# Minibinder designs against a BolA family transcriptional regulator

The target was a BolA family transcriptional regulator from Pseudomonadota.

Target sequence: MNIAQFLKDKFPDAEISADGADCSTRLLIVSSHFEGLPTLARHRLVMSSLKEQFQSGEVHALSLETKTPSEIS

Starting binder: QQQQQQQKKKKALKAFAEAIAEAEAAGLPGAKSIVAMAQKEFEEAKDYPAKEILEFAEEFAGMLNGEESNVLRRFVRKLRKVQ

Modelled complex:
């Protein structure tokens, strides 16, 4: 499965960069919706969208970076 | 007071390392990744974010299956004992 596309469908305003193998992926997600949230809250939002994929084994390992647009400028 | 917080931090870091080593030895990349994410955020936090880390790990223990989930549940138990 294409994790970056799946997340883009869930968070259409987010900028998503993916690197790595299909089930072992590094993701950079940039969204203004992360403003005001601590990092683990941002990670939980992303991970809850992937619940079924983790349960099915489509995603095994994931490394996240969750930033706002201002944090990457 | 500051020494107590530093000792809790050191014990929590040990729990992270033990869980990562356990996941590595058993070939459990999902559990390893979850604990590593929590460890990174713990090390970068100005305050000890125990509640956020526990909620994160517990949610993933419910999302993973088999030994992946078991490693995370053991990790959660160890981390709660640090409190």
């Amino acid at each position: 499965m294409n994790i970056a596309q799946f997340l883009k469908d869930k968070f259409p305003d987010a900028e998503i960069s993916a690197d790595g193998a299909d089930c072992s992926t590094r993701l950079l997600i940039v969204s203004s919706h992360f403003e005001g949230l601590p990092t683990l809250a941002r990670h939980r939002l992303v991970m809850s969208s992937l619940k079924e994929q983790f349960q099915s084994g489509e995603v095994h390992a994931l490394s996240l970076e969750t930033k706002t647009p201002s944090e990457i400028s | 007071q500051q020494q107590q917080q530093q000792q809790k931090k050191k014990k929590a870091l040990k729990a992270f390392a033990e869980a990562i080593a356990e996941a590595e030895a058993a070939g459990l990349p999902g559990a390893k990744s979850i604990v590593a994410m929590a460890q990174k955020e713990f090390e970068e936090a100005k305050d000890y974010p125990a509640k956020e880390i526990l909620e994160f790990a517990e949610e993933f223990a419910g999302m993973l299956n088999g030994e992946e989930s078991n490693v995370l549940r053991r990790f959660v138990r160890k981390l709660r004992k640090v409190q």

All structures and binding effects here were computed, and none was checked by experiment.

## Design 1: F60W/L64H

In the starting binder, F60 packed against target M47 and F54, and L64 against F54. For F60W/L64H, the model expected binding to fall. No reliable pose emerged. A bulkier ring and a polar histidine may have fitted this nonpolar patch poorly.

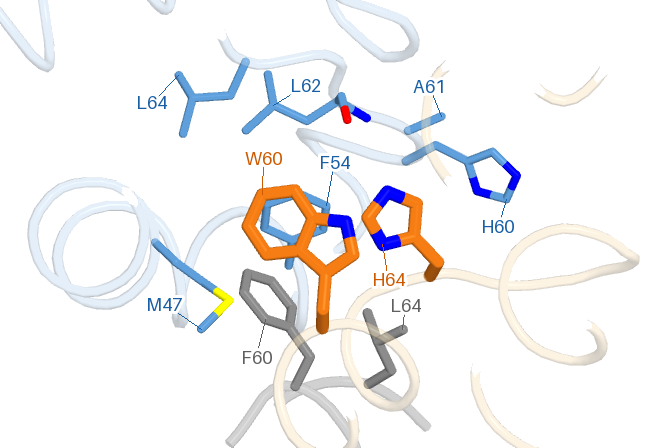
F60W/L64H near target M47 and F54, with old side chains gray, new ones orange and target residues blue. The close-ups each come from a single predicted structure, whose polar contacts are dashed; the text follows the consensus of the predictions, so the two can differ.

## Design 2: M37K/M63I

Binder M37 lay against target H43, M47, L62 and L64, while M63 met target K51 and F54. The variant gave a large predicted affinity loss and could not be placed confidently. Lysine probably brought a charge into a largely hydrophobic site.

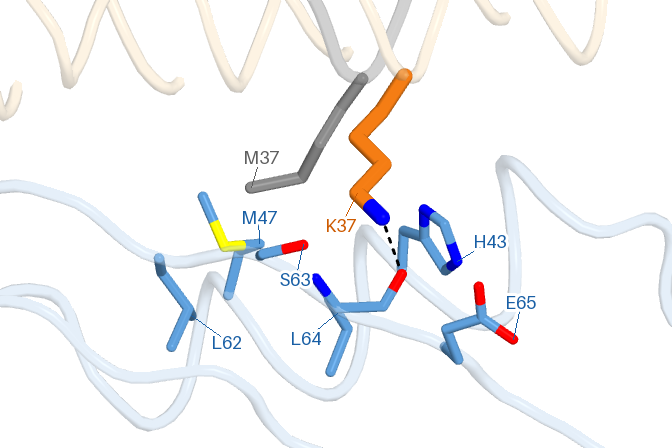
M37K near target H43, M47, L62 and L64.

## Design 3: F56V/M63R

Binder F56 covered target L40, H43 and R44, and M63 rested on target K51 and F54. Binding-wise, F56V/M63R was predicted to be badly impaired. Its pose was uncertain. Valine would cover less surface, and arginine could repel target K51, so either might have been responsible.

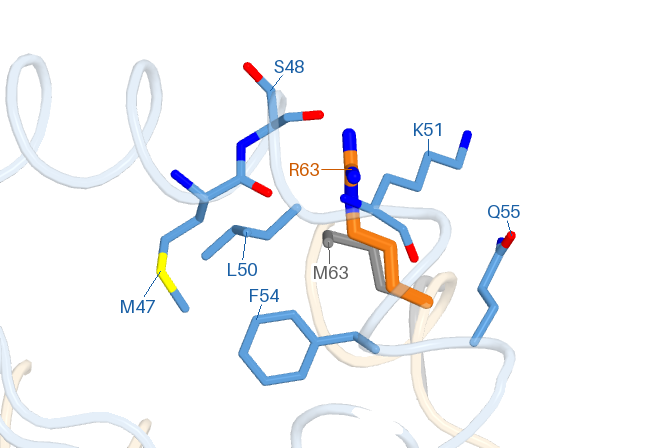
M63R near target K51 and F54, with the variant laid onto the earlier design's pose.

## Design 4: I34T/E59D/M63I

Binder I34 grazed target M47, E59 formed a salt bridge with target R44, and M63 contacted target K51 and F54. The model expected binding to rise with these swaps, and this design replaced the start as the running best.

T34 made no lasting contact, D59 kept the bridge, and I63 added target M47 to its partners. Binder N65 also settled against target Q55. Fuller hydrophobic packing may have helped, though no swap was tested alone.

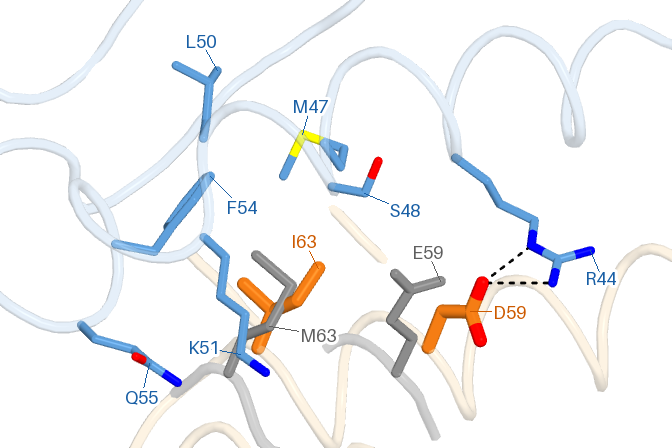
M63I/E59D near target R44, M47, K51 and F54.

## Design 5: S33N/M37K

In design 4, binder S33 hydrogen-bonded to the backbone of target L62, and M37 packed on target H43, S63 and L64. S33N/M37K brought a steep predicted affinity loss, with no dependable pose. Both swaps probably disturbed the fit along the target's strand, through added bulk and charge.

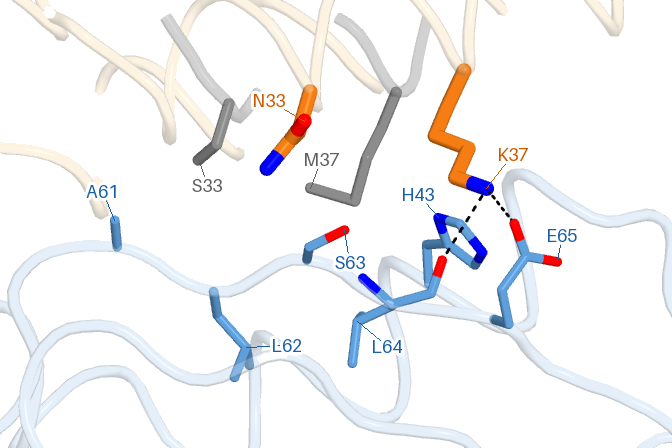
M37K/S33N near target H43, L62, S63 and L64.

## Design 6: D59S/F60K

Binder D59 paired with target R44, and F60 sat on target M47. Predicted binding was severely impaired in this variant, and no convincing complex formed. Serine could not supply a salt bridge, and lysine likely suited the nonpolar M47 surface poorly.

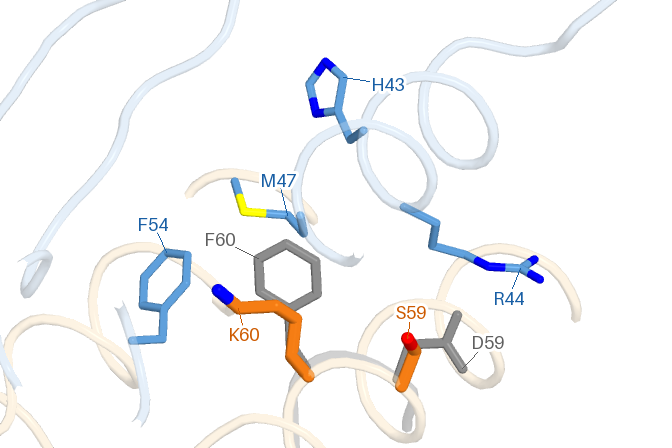
F60K/D59S near target R44 and M47.

## Design 7: E55P/F56W

Binder E55 made another salt bridge to target R44, and F56 contacted target L40, H43 and R44. For E55P/F56W, binding was expected to drop. P55 only brushed R44, while W56 kept L40 and R44 but lost H43. Besides removing a charge, proline may have strained the binder's third helix.

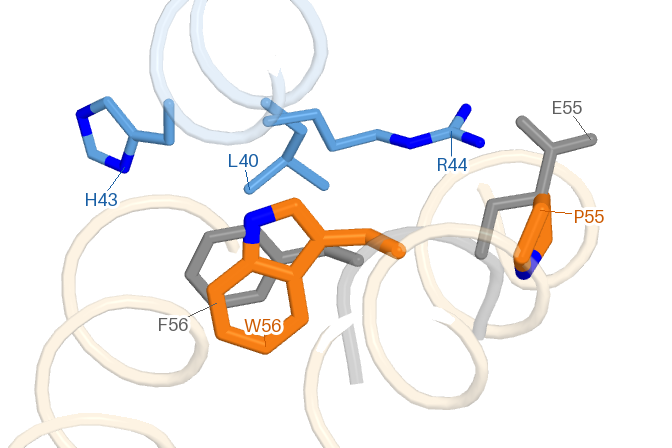
F56W/E55P near target L40, H43 and R44.

## Design 8: E41F/E55D/D59E

Binder E41 packed on target T39 and L40 and hydrogen-bonded to T39, while E55 and D59 both bridged to target R44. The variant showed a predicted affinity loss.

F41 kept the packing without the hydrogen bond, D55 hardly reached R44, and E59 kept its bridge and added a hydrogen bond to target S48. Binder M37 lost target S63, I53 lost target L40, and K40 lost its salt bridge to target E65. These scattered losses suggested a shifted fit.

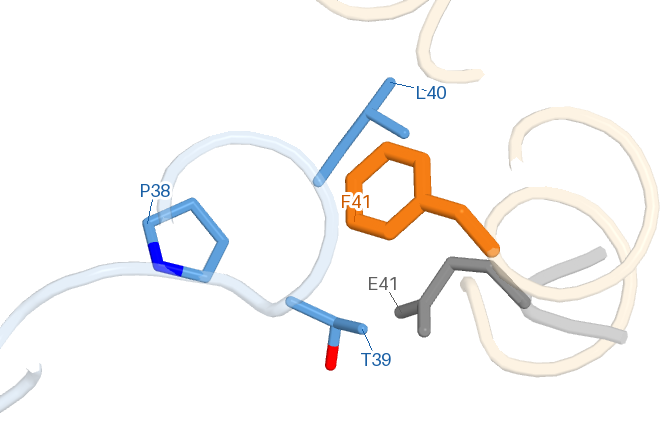
E41F near target P38, T39 and L40.

## Design 9: G30T/S33N/G62D

Binder G30 shared a backbone hydrogen bond with target H60, S33 bonded to target L62, and G62 skimmed target K51 and Q55. Binding-wise, the variant was modeled as impaired.

T30 touched target F54 and bonded to the H60 backbone, but N33 only grazed L62 and D62 only grazed Q55. Binder M37 lost target S63 and L64. Larger side chains may have pushed the binder's second helix off the strand.

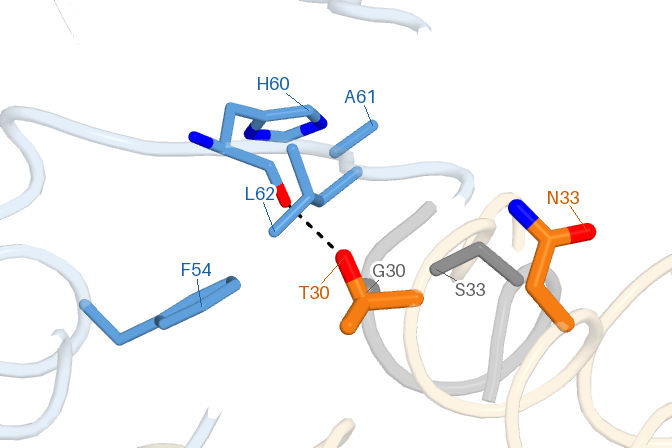
G30T/S33N near target F54, H60 and L62.

## Design 10: A38P/L64M

Binder A38 had no stable target contact, and L64 leaned on target F54. For A38P/L64M, the model expected binding to fall sharply, and it found no trustworthy pose. Proline may have distorted the helix beside binder M37, though the methionine could also have contributed.

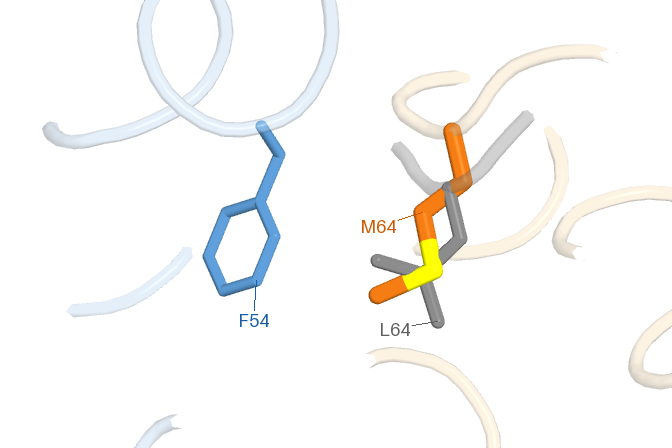
L64M near target F54.

## Design 11: F60H/E68L

Binder F60 packed on target M47, and E68 lightly touched target H60. F60H/E68L gave a large predicted affinity loss and an unresolved pose. Histidine was plausibly too polar for M47, but its effect was not separated from that of E68L.

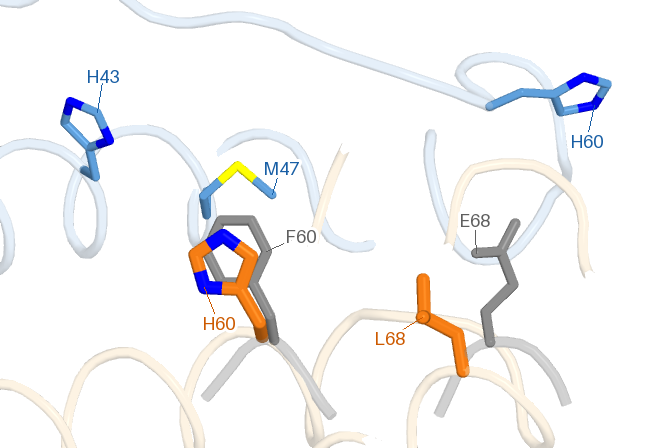
F60H/E68L near target H43, M47 and H60.

## Design 12: E55D/F60M

Binder E55 was salt-bridged to target R44, and F60 lay on target M47. Predicted binding was greatly improved over design 4, making this the running best.

D55 both bridged to and packed against R44, M60 retained M47, and binder E52 gained contact with target L40. Flexible, nonpolar methionine may have fitted where rings and lysine did less well. D55 had scarcely reached R44 in design 8, so its contact apparently depended on the accompanying residues.

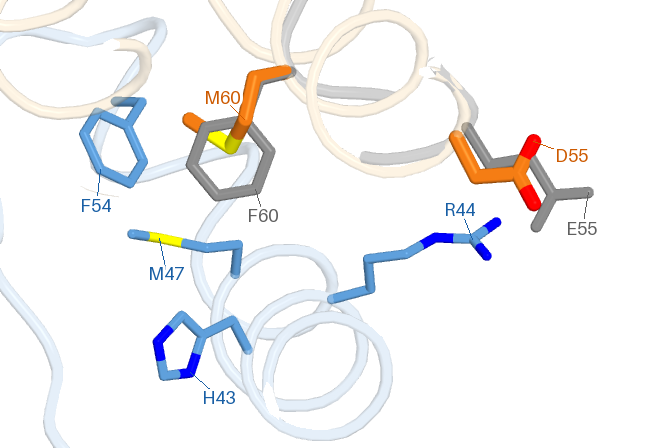
F60M/E55D near target R44 and M47.

## Design 13: K40Q/E68D

Binder K40 formed a salt bridge with target E65, while E68 now had no persistent contact. With K40Q/E68D, the model expected much weaker binding than for design 12. Neither new residue engaged the target steadily. Losing the charge pair was the likeliest cause.

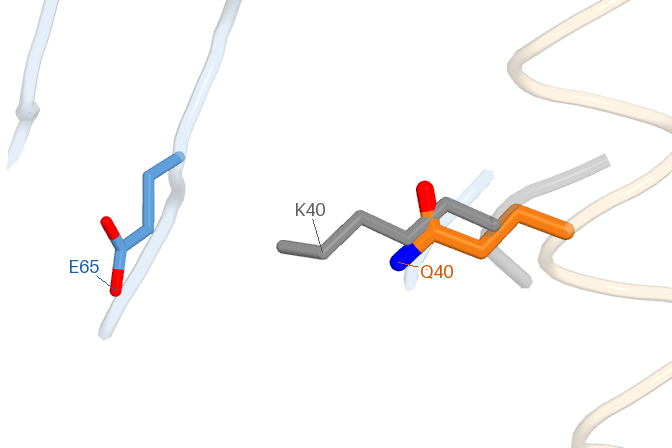
K40Q near target E65.

## Design 14: N65P/K81R

Binder N65 packed on target Q55 and hydrogen-bonded to its backbone, whereas K81 had no regular partner. The variant gave a predicted affinity gain and became the running best.

P65 only brushed target F54 and Q55, R81 stayed unengaged, and the backbone of binder I63 gained a hydrogen bond to Q55. Proline may have stiffened the loop favorably, but the contacts did not clearly explain the gain.

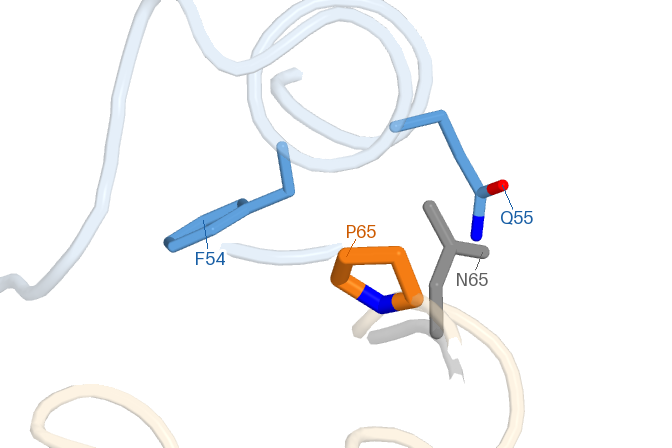
N65P near target F54 and Q55.

## Design 15: P29E/G30T/S33N

In design 14, binder P29 grazed target A61, G30 grazed target H60 and A61, and S33 bonded to the target L62 backbone. Binding-wise, this variant was predicted to be strongly impaired.

E29 made no steady contact, T30 met target F54, and N33 lost the hydrogen bond. Binder M37 traded target M47, S63 and L64 for L40, and M60 picked up target R44. As in design 9, the second helix seemed to slip off the strand.

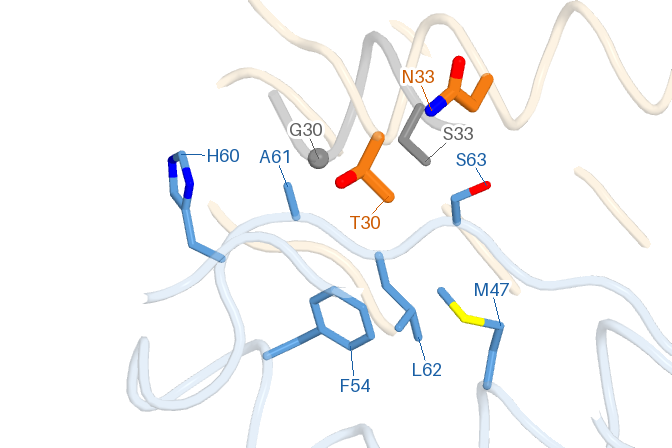
G30T/S33N near target F54, A61 and L62.

## Design 16: G30T/M37K/R80K

Binder G30 lightly touched target H60 and A61, M37 packed on target H43, M47, S63 and L64, and R80 had no steady partner. For these swaps, the model expected binding to fall steeply.

T30 reached target F54 and bonded to the target L62 backbone. K37 bonded to the target L64 backbone but packed only on H43, and K80 remained unengaged. Binder E41 gained a hydrogen bond to target T39 and M60 touched target R44, while I53 lost target L40 and D55 lost R44 altogether. The new contacts apparently could not repay the lost packing and salt bridge.

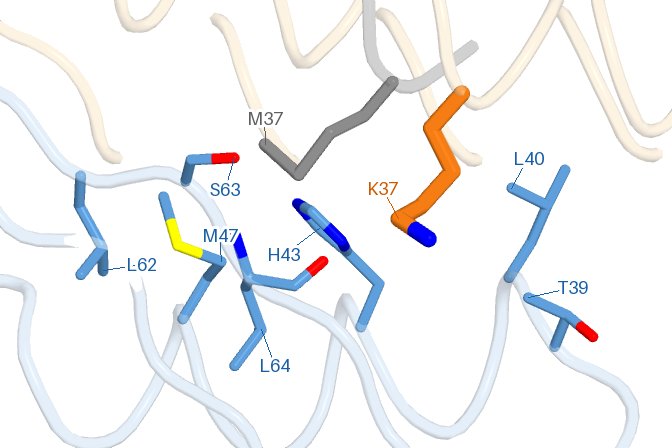
M37K near target H43, M47, S63 and L64.

## The final design

Design 14 was the best overall, carrying I34T/E55D/E59D/F60M/M63I/N65P/K81R. Its interface was modeled confidently, and its predicted binding was far better than that of the start.

Final binder: QQQQQQQKKKKALKAFAEAIAEAEAAGLPGAKSTVAMAQKEFEEAKDYPAKEILDFAEDMAGILPGEESNVLRRFVRKLRRVQ

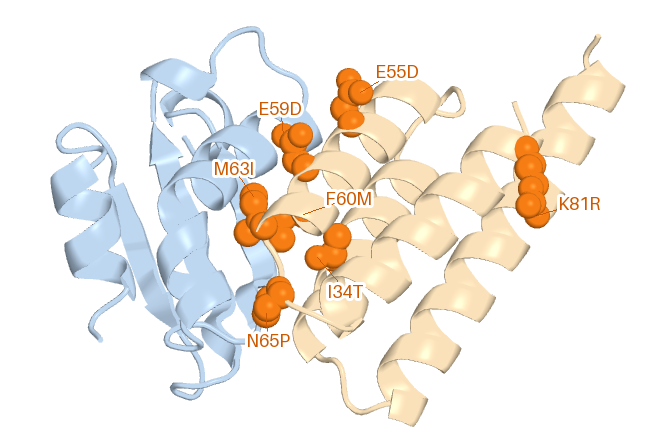
The final complex, with the target pale blue, the binder pale orange and side chains that differ from the start as orange spheres.

## What this target wants

The predictions favored a nonpolar core: binder M37 on target H43, M47, S63 and L64, M60 on target M47, I63 on target M47, K51 and F54, and L64 on target F54. Binder F56 covered target L40, H43 and R44, with E41, E52 and I53 also around L40.

Beside that core, they favored aspartates at binder 55 and 59 facing target R44, small residues at 30 and 33 with S33 bonding to the target L62 backbone, and proline in the loop at 65. Binder K40 also seemed worth keeping, although its bridge to target E65 was not among the final design's main contacts.

They disfavored designs with positive charge at binder 37, 60 or 63, tryptophan or histidine at 60, valine or tryptophan at 56, added bulk at 30 and 33, or proline at helical positions 38 and 55. Every design combined swaps, so these single-position preferences remained inferences.